Interviewer: The target is a DUF4880 domain-containing protein from Burkholderiales, possibly just one domain of it, and the binder is an antibody Fv.

Target: MTASPDEDPVWDAAWTWVQREFDRETFDEAARAELAAWLQADPLHRQRHEEAAQLWRLAGRVPRRTDDGDGHS

Starting design: VH: EVQLVQSGAEVKKPGESLKISCKGSGYRFGRGQIGWVRQMPGKGLEWMGMIFPQMSLTYYSEKFKVQVTISADKSISTAYLQWSSLKASDTAMYYCARIPNSGIHPMDYWGQGTLVTVSS VL: DIVMTQTPLSLSVTPGQPASISCRSSQSLLDDDGNNYLHWYLQKPGQSPQLLIYEASNRYSGVPDRFSGSGSGTDFTLKISRVEAEDVGVYYCMQSLTNPYTFGQGTKVEIK

What is the site like?

Designer: Largely helical. The target offers hydrophobic Trp11, Trp15, Leu55, Leu58, Ala59 and Val62, alongside acidic Asp6, Glu7, Asp8, Asp12 and Glu51. Numbering is sequential along each chain, not by an antibody scheme. All structures and binding outcomes here are computed rather than measured.

Interviewer: VH Tyr27 makes a backbone hydrogen bond to target Asp6. Does Y27A improve predicted binding?

Designer: No, it makes it worse, and no reliable pose emerges. Alanine can form the same backbone bond, so the ring may matter for supporting CDR-H1.

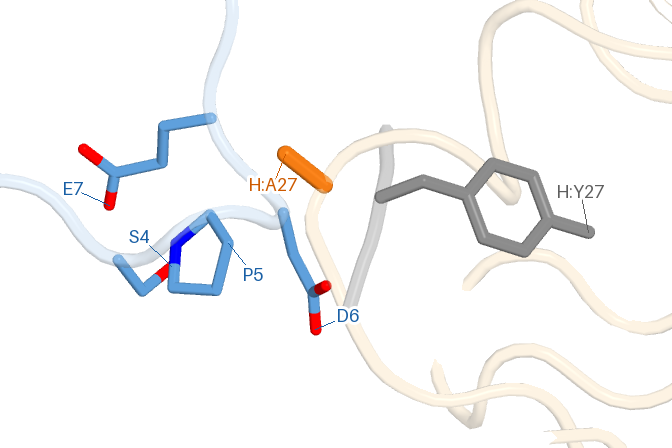
VH Y27A overlaid on the earlier pose, with the old side chain gray, the new one orange, and target Ser4 through Glu7 blue. These views use one predicted model apiece and draw its polar contacts as dashes; a bond that most other predictions lack is treated as absent in the text.

Interviewer: VH Gly103 has no persistent target contact. Does G103R leave binding intact?

Designer: No, it's predicted to impair binding. The pose is uncertain, and contacts don't explain the loss.

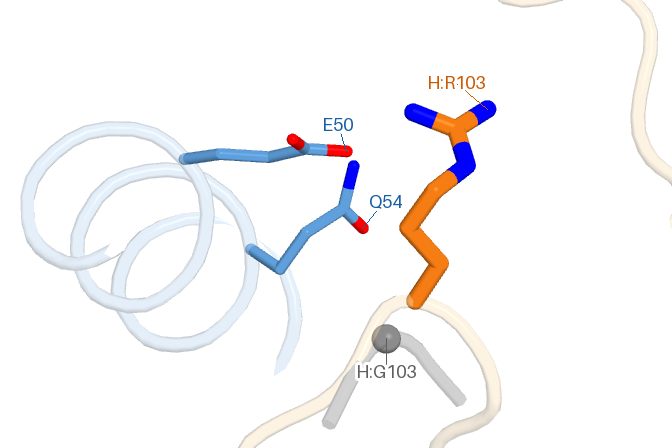
VH G103R with target Glu50 and Gln54.

Interviewer: VH Asn101 rests against target Leu55. What is the expected affinity change for N101K?

Designer: A decrease. The new contacts are unresolved, but a long, charged side chain may fit poorly beside that leucine.

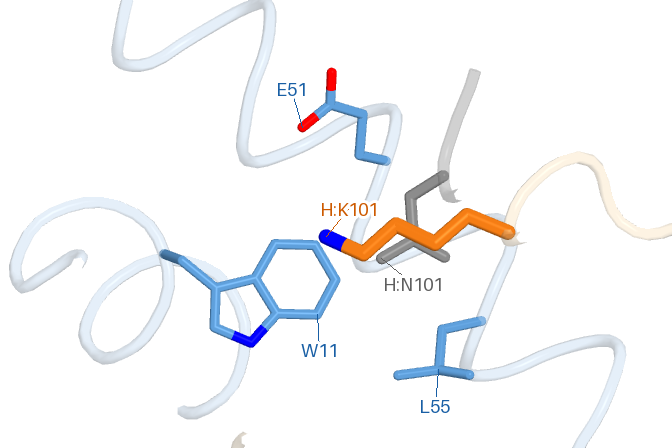
VH N101K with target Trp11, Glu51 and Leu55.

Interviewer: VH Arg28 lies against target Asp6 and Asp8 and forms a salt bridge with Asp12. VH Ser102 grazes target Gln54. Is a mutant combining VH R28Y, S102T and G103P a stronger binder?

Designer: No, it's predicted to bind about as well, so the baseline stays. Without a dependable pose, I can't tell harmless changes from ones that cancel.

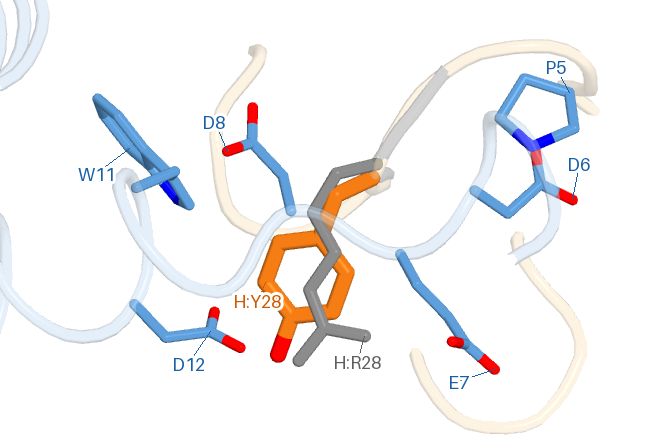
VH R28Y overlaid on the earlier pose, with target Asp6, Asp8, Trp11 and Asp12.

Interviewer: VL Tyr101 brushes target Leu58. Might VL Y101F, together with VH R28Y and G103D, make this a weaker binder?

Designer: Not weaker, just about equivalent in the prediction. The placement is unclear, and none of these changes is kept.

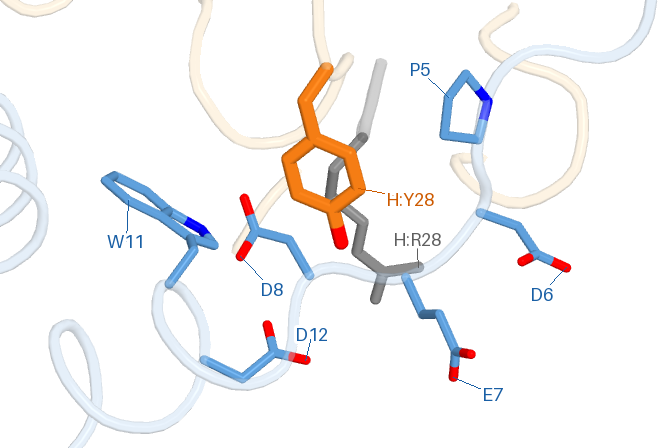
VH R28Y with target Asp6, Asp8, Trp11 and Asp12.

Interviewer: VH Leu57, in CDR-H2, sits against target Ala59. Does L57V improve binding?

Designer: No, predicted binding worsens. There's no trustworthy pose, though the shorter valine may fail to reach that hydrophobic surface.

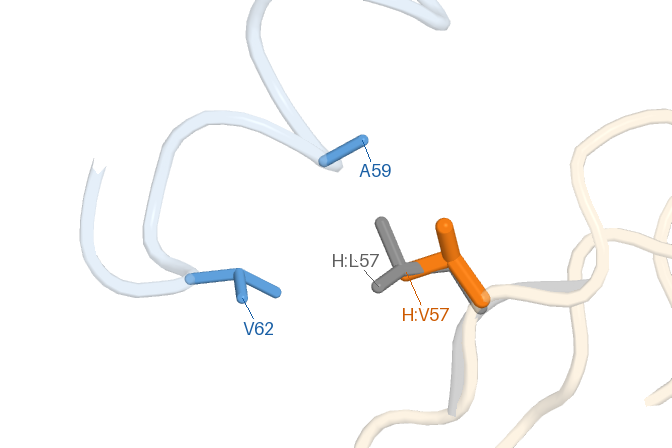
VH L57V overlaid on the earlier pose, with target Ala59 and Val62.

Interviewer: VH Gln54 hydrogen-bonds to target Trp11 and touches Trp15. Does combining VH Q54F with R28Y and N101M leave binding intact?

Designer: No, it impairs modelled binding and leaves the pose unsettled. Phenylalanine can't make glutamine's hydrogen bond, but any of the three changes could be responsible.

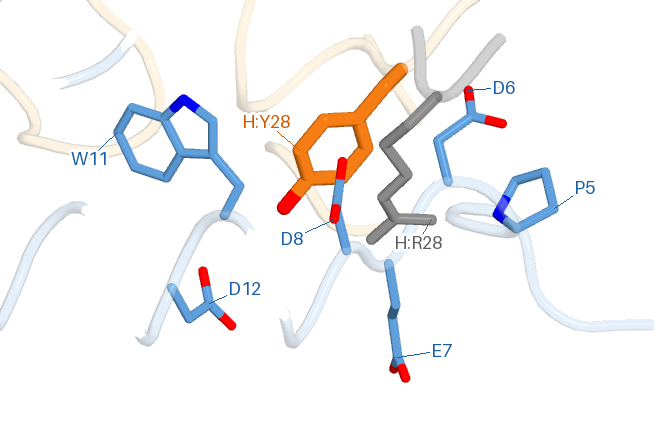
VH R28Y with target Pro5 through Asp8, Trp11 and Asp12.

Interviewer: VL Leu97 only skims target Arg61. What is the expected affinity change for VL L97F with VH L57I and N101D, at the positions touching target Ala59 and Leu55?

Designer: A decrease, with no firm geometry. Aspartate might be repelled by target Glu51, although this mutant doesn't isolate that effect.

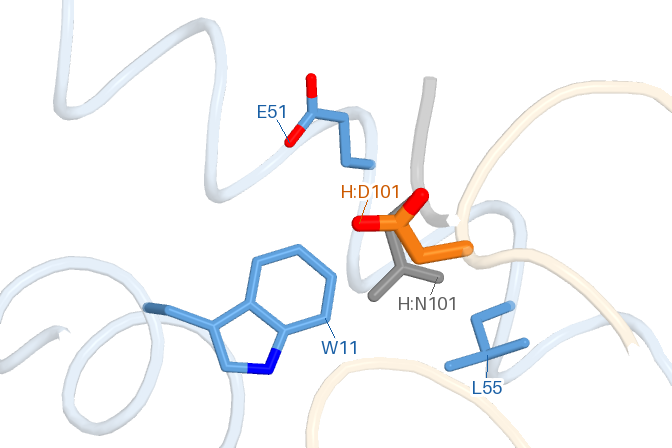
VH N101D with target Trp11, Glu51 and Leu55.

Interviewer: VH Gln33 lightly touches target Leu55 and Leu58, while VH Ile34 makes no lasting contact. Is the mutant with VH R28Y, Q33G and I34V a stronger binder?

Designer: No, it's predicted to be weaker. Its contacts can't be read reliably. Trimming two neighbouring side chains might loosen the base of CDR-H1.

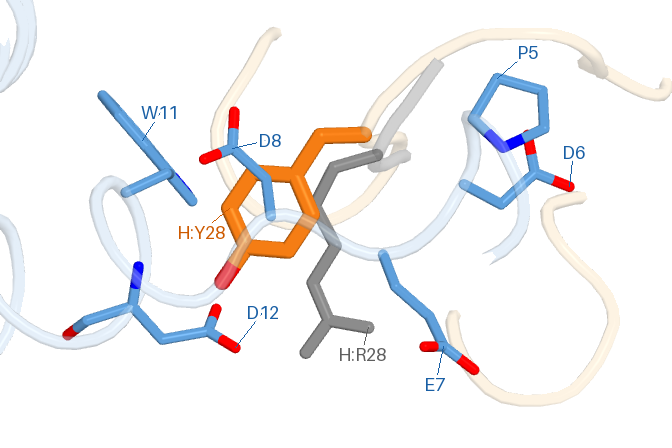
VH R28Y overlaid on the earlier pose, with target Asp6, Glu7, Asp8 and Asp12.

Interviewer: Return to VH Tyr27, by target Asp6, and VH Gln33 and Asn101, by target Leu55. I wonder whether Y27H, Q33Y and N101R together weaken binding.

Designer: Yes, the prediction is a weaker binder, without a clear pose. Arginine at VH 101 may share lysine's difficulty, but the other changes could contribute.

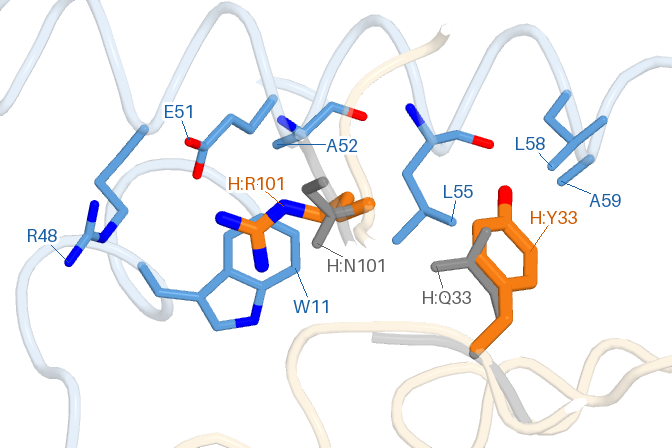
VH N101R and Q33Y overlaid on the earlier pose, with target Trp11, Glu51, Leu55 and Leu58.

Interviewer: Take VH Gln54 alone, with its contacts to target Trp11 and Trp15. Does Q54V improve binding?

Designer: No, computed binding gets worse, and the placement is doubtful. Valine, like phenylalanine, lacks a polar tip, which suggests the hydrogen bond matters.

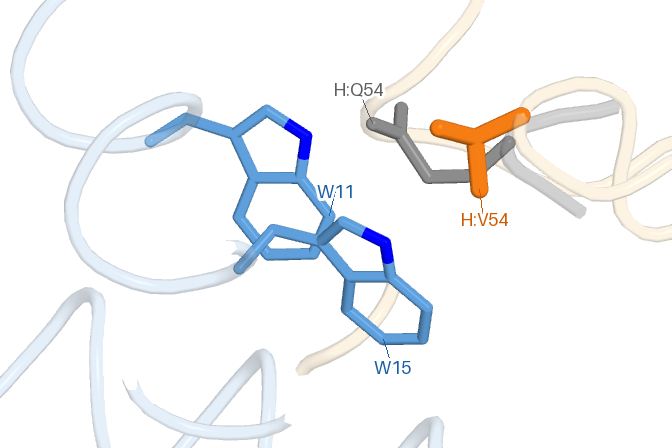
VH Q54V overlaid on the earlier pose, with target Trp11 and Trp15.

Interviewer: Neither VL Asp32 nor VL Ala56 consistently touches the target. Do VL D32S and A56G, with VH R28Y replacing the arginine paired with target Asp12, leave binding intact?

Designer: Yes, and predicted binding improves greatly. All three enter the baseline. VH Tyr28 lies along target Asp6, Glu7, Asp8 and Trp11 and hydrogen-bonds to Asp12. VH Asn101 also gains a hydrogen bond to target Glu51.

Tyrosine plausibly suits this spot by offering a broad ring and a polar tip. Yet the earlier mutants containing R28Y come out level or worse, so it can't take sole credit. The two new VL residues still make no regular contact, and any help from them is presumably indirect.

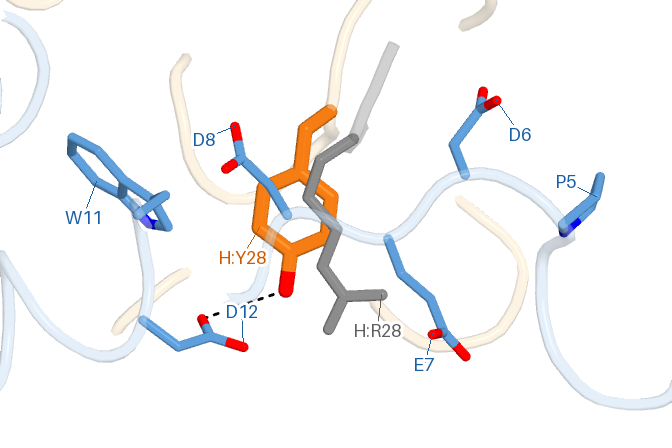
VH R28Y with target Asp6, Glu7, Asp8, Trp11 and Asp12.

Interviewer: VH His105 leans on target Leu58. What is the expected affinity change for H105P?

Designer: An increase, and it joins the baseline. The proline has no stable target contact. Elsewhere, VH Leu57 regains contact with target Ala59, while VH Met55 loses target Leu55. That exchange doesn't clearly explain the gain; perhaps proline holds CDR-H3 in a useful shape.

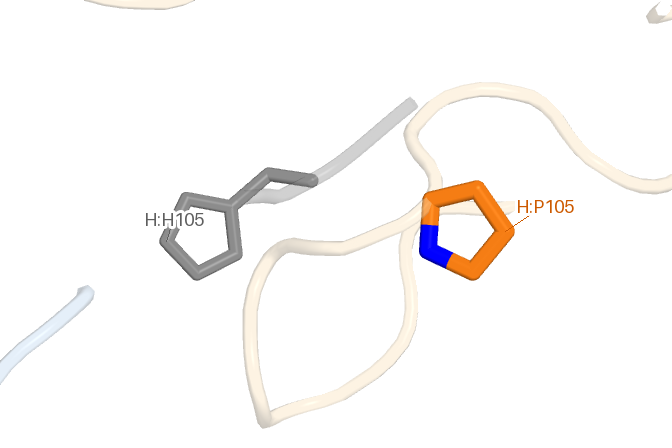
VH H105P with the old binder overlaid on the new pose and no target residue near enough to draw.

Interviewer: VH Ser102 has just a glancing contact with target Gln54. Is the S102P mutant a stronger binder?

Designer: No, it's predicted to be far weaker, with no credible pose. Proline restricts the backbone and removes its amide hydrogen, which here might distort the loop beside VH Asn101.

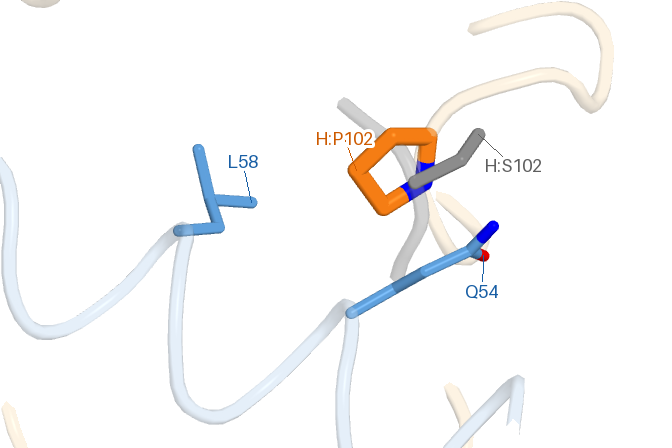
VH S102P with target Gln54 and Leu58.

Interviewer: VL Tyr101 scarcely reaches target Leu58. Could you tell me whether VL Y101F alone weakens binding?

Designer: Yes, it gives a weaker binder in the model. The phenylalanine makes no sustained target contact. VH Phe52 loses target Val62, and VH Leu57 loses target Ala59 and Arg64. In exchange, VH Met55 meets target Leu55, VL Asn99 meets target Val62, and VL Asp31 forms a salt bridge with target Arg61.

The hydroxyl may help position CDR-H2 against the target. The earlier neutral mutant also contains this change, so its cost may depend on context.

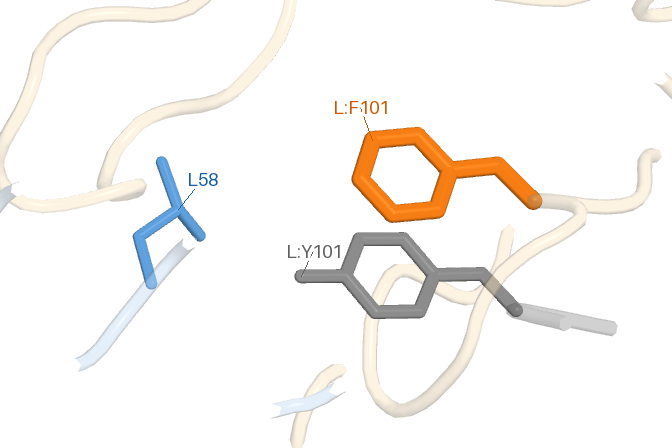
VL Y101F with target Leu58.

Interviewer: Which design comes out best overall?

Designer: The one carrying VH R28Y and H105P with VL D32S and A56G. Its predicted binding is far better than the starting design's, though confidence in the interface is only moderate.

Final design: VH: EVQLVQSGAEVKKPGESLKISCKGSGYYFGRGQIGWVRQMPGKGLEWMGMIFPQMSLTYYSEKFKVQVTISADKSISTAYLQWSSLKASDTAMYYCARIPNSGIPPMDYWGQGTLVTVSS VL: DIVMTQTPLSLSVTPGQPASISCRSSQSLLDSDGNNYLHWYLQKPGQSPQLLIYEGSNRYSGVPDRFSGSGSGTDFTLKISRVEAEDVGVYYCMQSLTNPYTFGQGTKVEIK

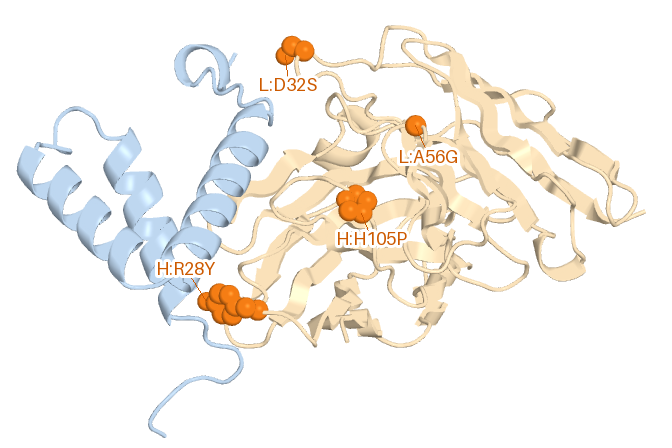
The final complex, with the target pale blue, the binder pale orange, and side chains that differ from the start as orange spheres.

Interviewer: So what does this target want from a binder?

Designer: The predictions favor an interface carried mostly by VH. On the target's acidic side, they favor tyrosine at VH 28 for packing and hydrogen bonding, in the company of those VL changes. VH Arg31 supplies salt bridges to target Asp8 and Glu51, despite lying near target Arg48.

Neutral amides suit the border between polar and hydrophobic surface: VH Gln54 bonds to target Trp11 and Asp12, and VH Asn101 to target Glu51. Large hydrophobic or aromatic side chains, VH Phe52, Met55, Leu57 and Tyr59, cover the patch around target Trp15, Leu55, Ala59 and Val62. VL Leu97 adds a backbone hydrogen bond to target Arg61.

The predictions also favor proline at VH 105 and keeping the tyrosines at VH 27 and VL 101. They argue against proline at VH 102, arginine at VH 103, charge at VH 101, a shorter side chain at VH 57, and a purely hydrophobic one at VH 54.